Client: My target is a SnoaL-like domain-containing protein from Bacillales: MVSKEIRDIIENYLEAYNSFETERMVELLDSDIKFRNISNGETTTETRGIQAFRELAEQSSTMFSSRRQTITDYSVINDKVEVGIDYEGILAVDFPNGLKSGDKLQLKGKTTFKINEGKISLIEDYS

My starting nanobody, numbered sequentially along its chain, is: EVQLVESGGGLVQPGRSLTLSCAASGFTVSSHYVGWYRQAPGKQRELVALIKGDYINYADSVKGRFTISRDNAKNSIYLQMNSLRPEDTALYYCAKVNITIGLYVTYRDDYWGQGTQVTVSS

Here is the predicted structure of the unmutated complex.
Amino acid sequence: MVSKEIRDIIENYLEAYNSFETERMVELLDSDIKFRNISNGETTTETRGIQAFRELAEQSSTMFSSRRQTITDYSVINDKVEVGIDYEGILAVDFPNGLKSGDKLQLKGKTTFKINEGKISLIEDYS
Amino acid sequence: EVQLVESGGGLVQPGRSLTLSCAASGFTVSSHYVGWYRQAPGKQRELVALIKGDYINYADSVKGRFTISRDNAKNSIYLQMNSLRPEDTALYYCAKVNITIGLYVTYRDDYWGQGTQVTVSS
């Protein structure tokens, strides 16, 4: 259902994320990239453009000593690709909510991608 | 509108057990991060246990002794506390905690109950 080209782009993006390679992630993005984080049905943050995305990605990378998003499934909804994600991470910092550096987090979520002309134009993380 | 009401605290002897309950309203516990925190006199509030879906996390100090569980039908969470120690003495709070993981990581706009006192003393 999802083309090999689109799957390759998404997989390269997640591989770059897993490897803490922010510039490799950015190289896959459209210059007008939109990012939204949606938690429990509510948008909690969003960015527009490469610079804002890079800043968010760099901040996020400093919070983990290891991280991995693993694809569990693909589905297509209109012009978007929805990807099931198993998330695993080990914190590098203490969180204000009491989680500590070295704690392991495991979560399930979804990420929605839109790809235009070989570049990712939309990323929505759902958790 | 979000409310969290704790119960089940009390005075117990070391080595004994208690079960804390938290009744939630204004949101569905099965679809959110909910858990237990505690605050001892003169100390900062600390996480005890957290649950969302199948994910469960415990503070190291309580692993093997405490168990968090959820009853979706009653929209409630519980904390079974076994082998209690004087160091477990604290005000225990139920909380709805906003955590996101992935590209954006945040924990904001938490809701707290009033707390239930657990005192472990001979």

How does it sit?

Consultant: CDR3 makes most of the contact. Its I101 lies against target Y87, L105 and L107, and its G102 backbone hydrogen-bonds to target Y17 and S60. Binder L103 nestles among target F35, F53, L56 and A57, with binder Y104 alongside, while binder V105 and Y107 reach the target loop around F95. These structures and all the binding outcomes are computational estimates, not measurements.

Client: Does binding get worse or better with the binder replacements Y33W/K52R/G102D?

Consultant: Worse, by prediction. Originally, Y33 contacts target L107 and K52 grazes target N40 and S127. The variant has no reliable pose. Aspartate may crowd the spot where glycine hydrogen-bonds, but its effect isn't isolated.

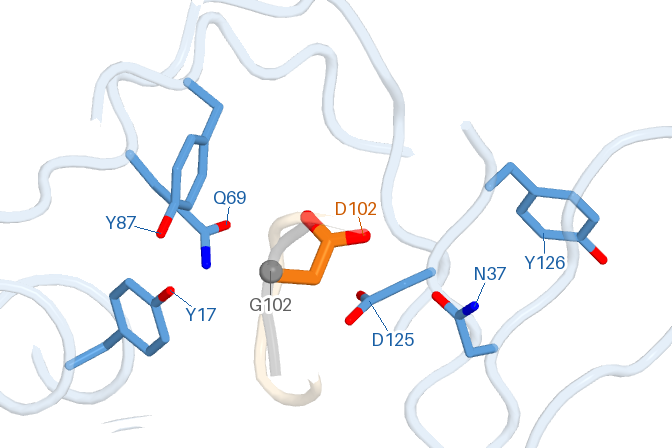
G102D near target Y17, Y87 and D125, with the old side chain gray, the new orange and target residues blue. Dashes in these pictures mark polar contacts in a single prediction; the discussion ignores those that don't recur across predictions.

Client: Is the L103I/Y104A/Y107R variant a poorer binder than the best design so far?

Consultant: No, it is predicted to match the start. That is surprising, since it removes the rings contacting target F35 and L56 (from Y104) and F95 to N97 (from Y107). Its placement is uncertain, so contacts can't explain the tolerance.

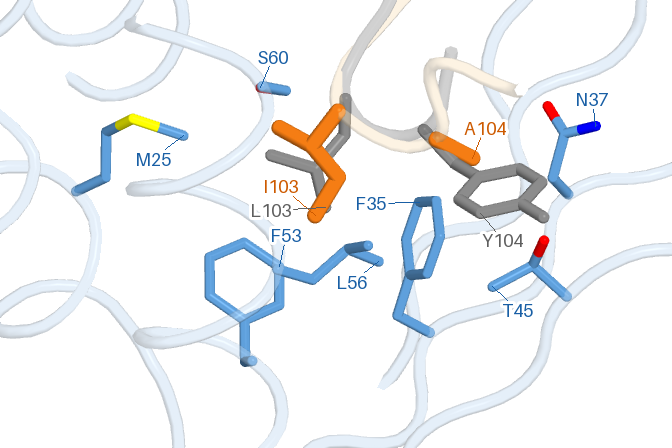
L103I/Y104A near target F35, F53 and L56.

Client: Is K52W/L103I/V105L likely to harm binding?

Consultant: No, it is expected to be neutral. Binder W52 finds no steady partner, I103 keeps leucine's contacts, and binder L105 still meets target M63, F64 and F95. Similar aliphatic side chains seem interchangeable on these hydrophobic patches.

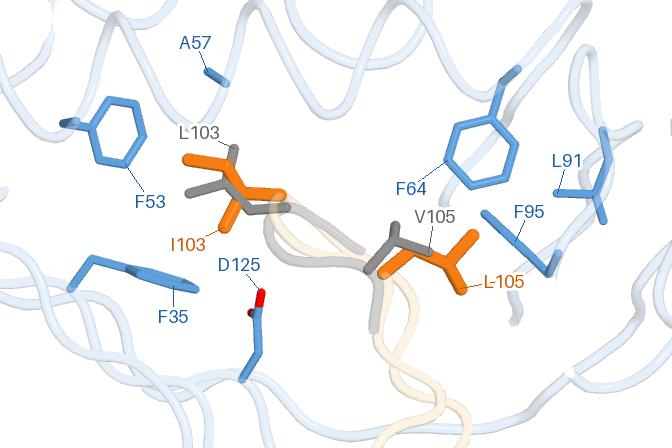
L103I/V105L near target F35, F53, F64 and F95.

Client: Is binding worse or better with V105W?

Consultant: Most likely neither, the predictions say. Valine's hydrophobic patch may accommodate a larger side chain, though where the tryptophan sits is unclear.

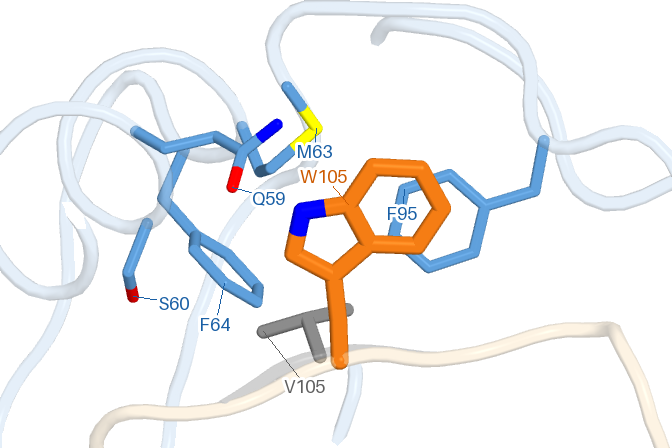
V105W near target M63, F64 and F95.

Client: Is Y55H/Y104R/Y107D a poorer binder than the start?

Consultant: Yes, a poorer one as modelled, with no dependable pose. Y55 originally lies along target L105 to L107. Replacing it while putting charges where two other tyrosines meet partly hydrophobic surfaces may sacrifice too much packing.

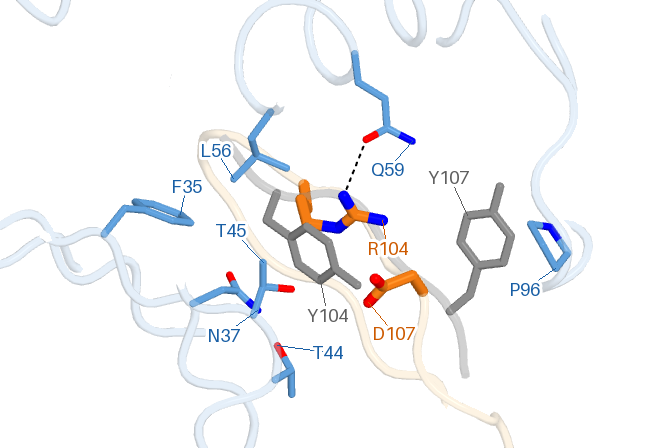
Y104R/Y107D near target F35, L56 and P96.

Client: Is Y55W/T100S/Y104L likely to be harmful?

Consultant: No, it is predicted to be neutral. The geometry is uncertain, but the chemistry changes modestly: binder position 55 stays aromatic, 104 stays hydrophobic, and 100, originally against target N37, stays small and polar.

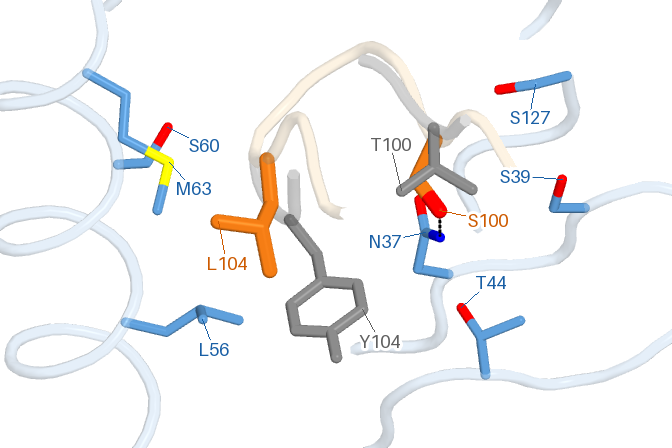
Y104L/T100S near target N37, S39 and L56.

Client: Does G102E make binding worse or better?

Consultant: Worse, by prediction, and this replacement stands alone. Glycine brings its backbone close to target Y17 and S60, probably leaving little room for a charged side chain. No trustworthy pose confirms that reading.

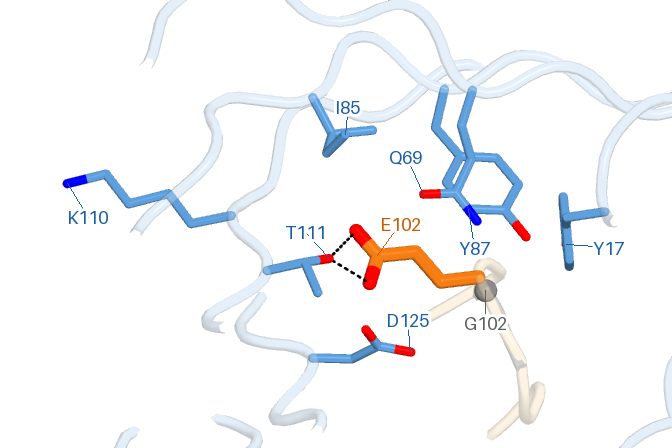
G102E near target Y17, Q69 and D125.

Client: Is I99Q/T100Q/Y107P a poorer binder?

Consultant: Yes, it is computed to be poorer, and can't be placed reliably. I99 originally just brushes the target, and T100 meets target N37. Proline removes Y107's ring from the target loop and may distort CDR3, though the glutamines could also contribute.

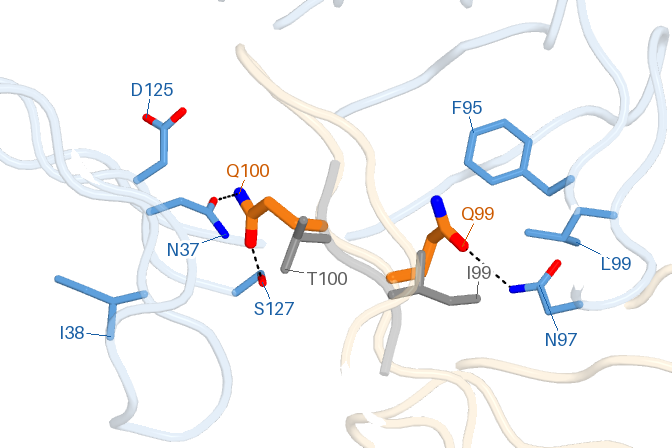
T100Q/I99Q near target N37, L99 and S127.

Client: Is D109P likely to hurt binding?

Consultant: No, a large benefit is predicted, making this the best design so far. Aspartate has no steady contact, and proline only grazes target N97. Elsewhere, binder V105 gains target S60 and binder Y107 gains target L99, while binder H32 eases away from target N40. Proline may stiffen CDR3 in a favorable shape, or losing the charge may help.

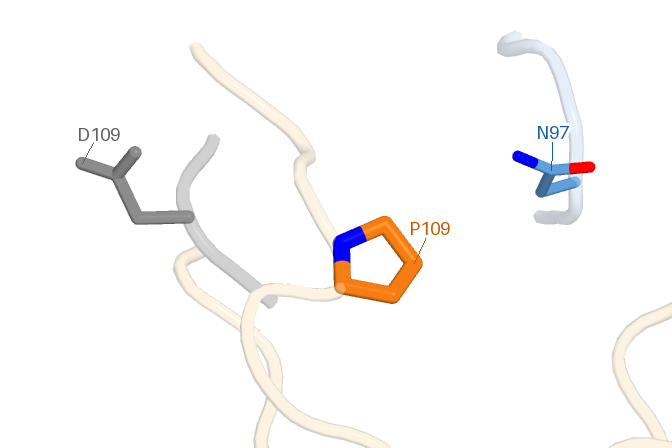
D109P near target N97, with the old binder laid onto the new pose.

Client: With D109P carried forward, is binding worse or better with I99P/I101L/G102I?

Consultant: Far worse, as modelled, with no credible pose. Beforehand, I101 fits among target F64, Y87, L105 and L107, and G102 bonds to target Y17. Even uncharged bulk may be unwelcome at 102, although the other replacements could also disturb the loop.

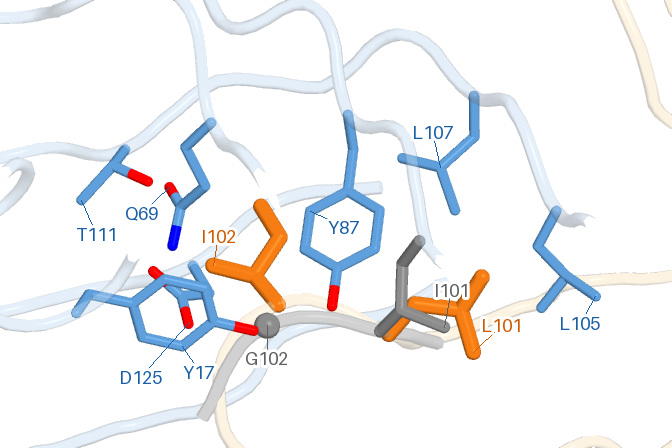
G102I/I101L near target Y17, Y87 and L107.

Client: Is Y55F/T100Y/L103K poorer than the best design so far?

Consultant: No, it is predicted to be equivalent, in a different pose. Binder K103 leaves leucine's hydrophobic pocket and forms a salt bridge with target D125 and hydrogen bonds with target Q69 and T111. Binder Y100 bonds to target S127, and binder F55 moves to target N97 and G98. New polar contacts may offset lost packing. The variant isn't kept.

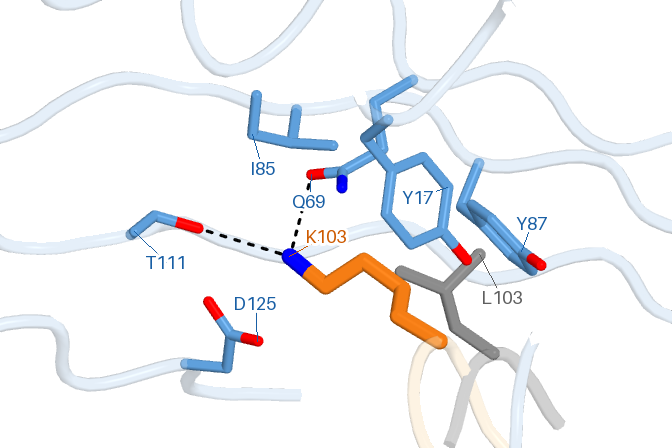
L103K near target Q69, T111 and D125, with the old binder laid onto the new pose.

Client: Is H32T/Y55S/T100S likely to be harmful?

Consultant: No, it is expected to help, and becomes the best design so far. Binder S55 trades tyrosine's packing for a hydrogen bond to the target Q106 backbone. S100 bonds to target N37 and S127, which threonine only skims, while binder position 32 stays marginal. Binder R45, K52 and N57 also gain bonds to the target backbone, though binder L47 loses its packing. Small hydroxyl side chains may allow a closer fit, but no single replacement can take the credit.

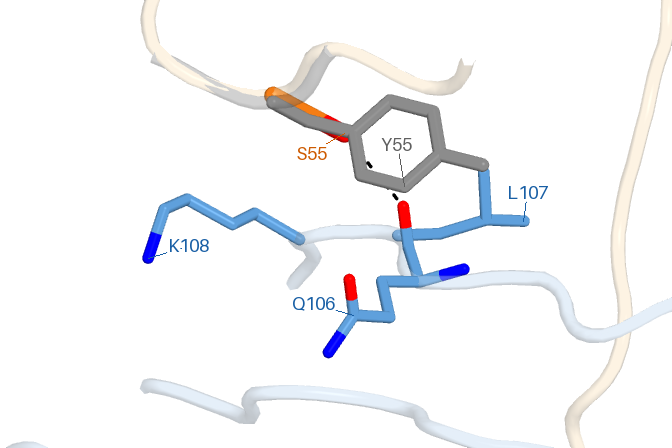
Y55S near target Q106, L107 and K108, with the old binder laid onto the new pose.

Client: Building on that, does Y33W/I99Q/Y107V make binding worse or better?

Consultant: Far worse, by prediction. W33 and Q99 both keep contact with target L107 and add backbone hydrogen bonds. However, V107 retains only target L99, losing tyrosine's contact with target F95 and its bond to target N97. Binder S55 loses its bond too, and binder D60 approaches the like-charged target D103. Together these costs plausibly outweigh the gains.

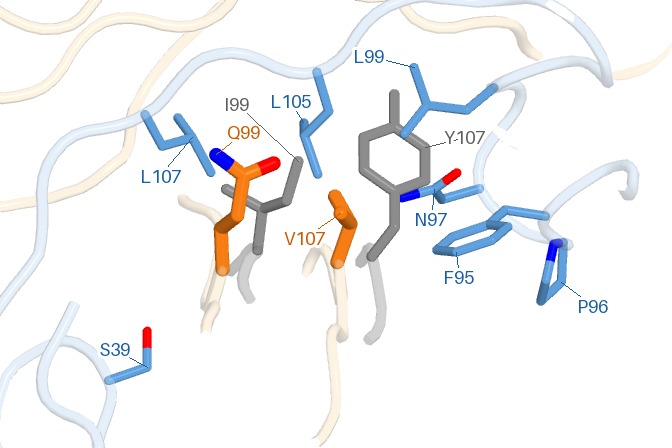
Y107V/I99Q near target S39, F95, N97 and L99.

Client: Is S31T a poorer binder?

Consultant: No, an equivalent one as computed, so it isn't kept. Either residue only grazes target N40, so the extra methyl probably has little to do. Binder S55 picks up target L107 without evident benefit.

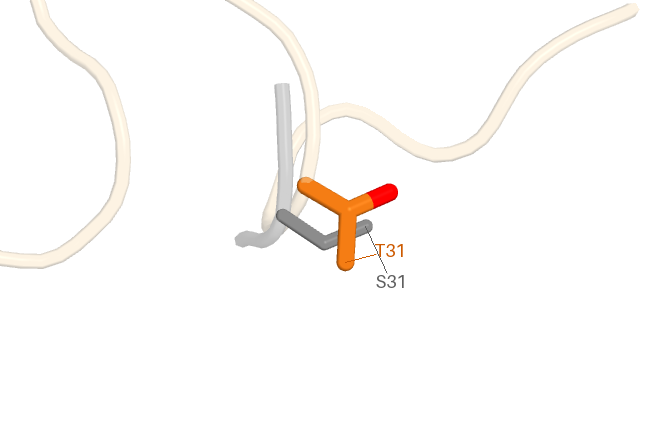
S31T, with no target residue close enough to draw.

Client: Is L50I/G102D/L103I likely to harm binding?

Consultant: Yes, severe harm is predicted, and the pose is unresolved. L50 originally has only glancing contact with target L107, and L103I appears in neutral variants. Suspicion therefore falls on aspartate replacing the glycine beside target Y17.

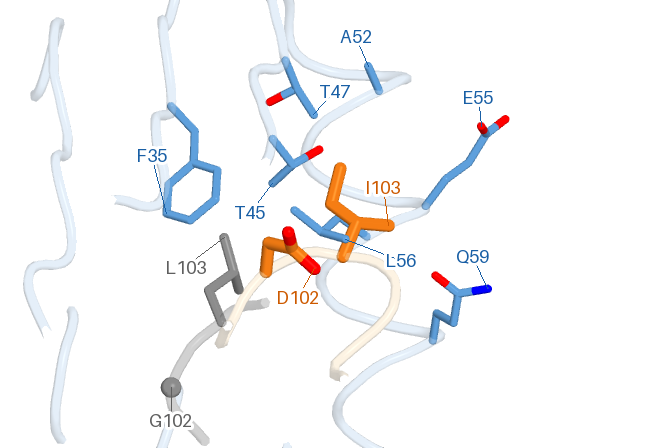
L103I/G102D with target F35, T45 and L56, the variant laid onto the earlier design's pose.

Client: Is binding worse or better with T32H/S55T/N98I?

Consultant: Better, the predictions say, so these are kept. T55 rests against target L107, whereas serine bonds to target Q106; threonine's methyl may suit that leucine. Binder H32 and I98 stay peripheral. Binder Y37, L47 and V105 gain contact with target G98, L99 and F95 respectively, while binder R45 loses its backbone bond. The three contributions can't be separated.

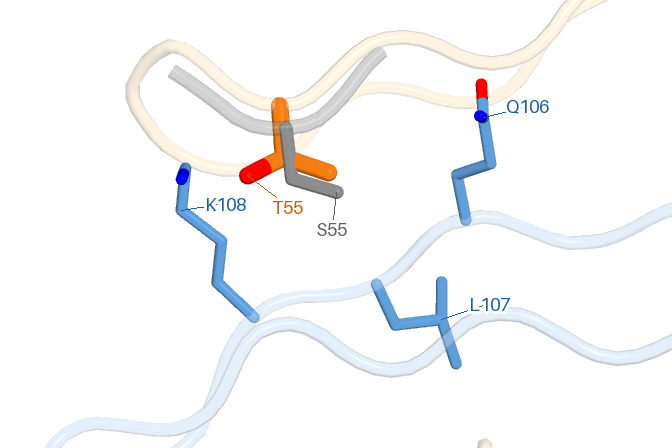
S55T near target Q106, L107 and K108.

Client: Which design is best overall?

Consultant: That one, predicted to bind far better than the start. It carries Y55T/N98I/T100S/D109P: EVQLVESGGGLVQPGRSLTLSCAASGFTVSSHYVGWYRQAPGKQRELVALIKGDTINYADSVKGRFTISRDNAKNSIYLQMNSLRPEDTALYYCAKVIISIGLYVTYRPDYWGQGTQVTVSS

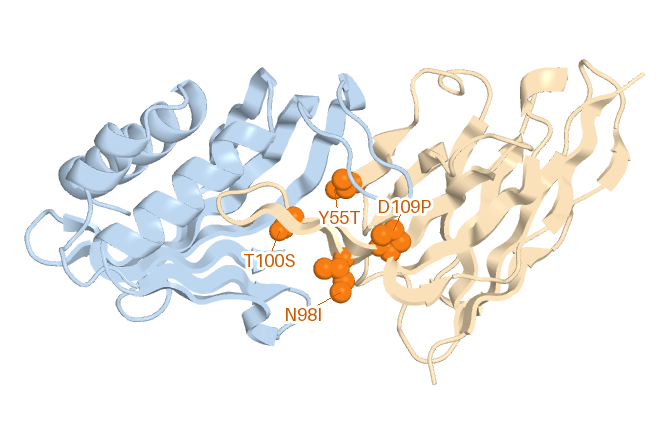
The final complex, with the target pale blue, the binder pale orange and side chains differing from the start as orange spheres.

Client: What does this target want from a binder?

Consultant: The predictions favor a hydrophobic CDR3 built around G102, whose backbone bonds to target Y17. They favor aliphatic side chains at binder 101, 103 and 105, facing the target patches around Y87, F53 and F64. Binder Y104 covers target F35 and L56, though it seems replaceable. Binder Y107 holds the target loop around N97, helped by framework Y37, L47 and W112. Proline at binder 109 is the clearest single gain, and small hydroxyl side chains at 55 and 100 are favored in combination with other replacements.

Above all, avoid replacing G102, since every variant doing so is predicted to bind worse. Be wary of glutamine or proline at binder 99, tryptophan at 33, and aspartate, proline or valine at 107, although that evidence comes only from combined replacements.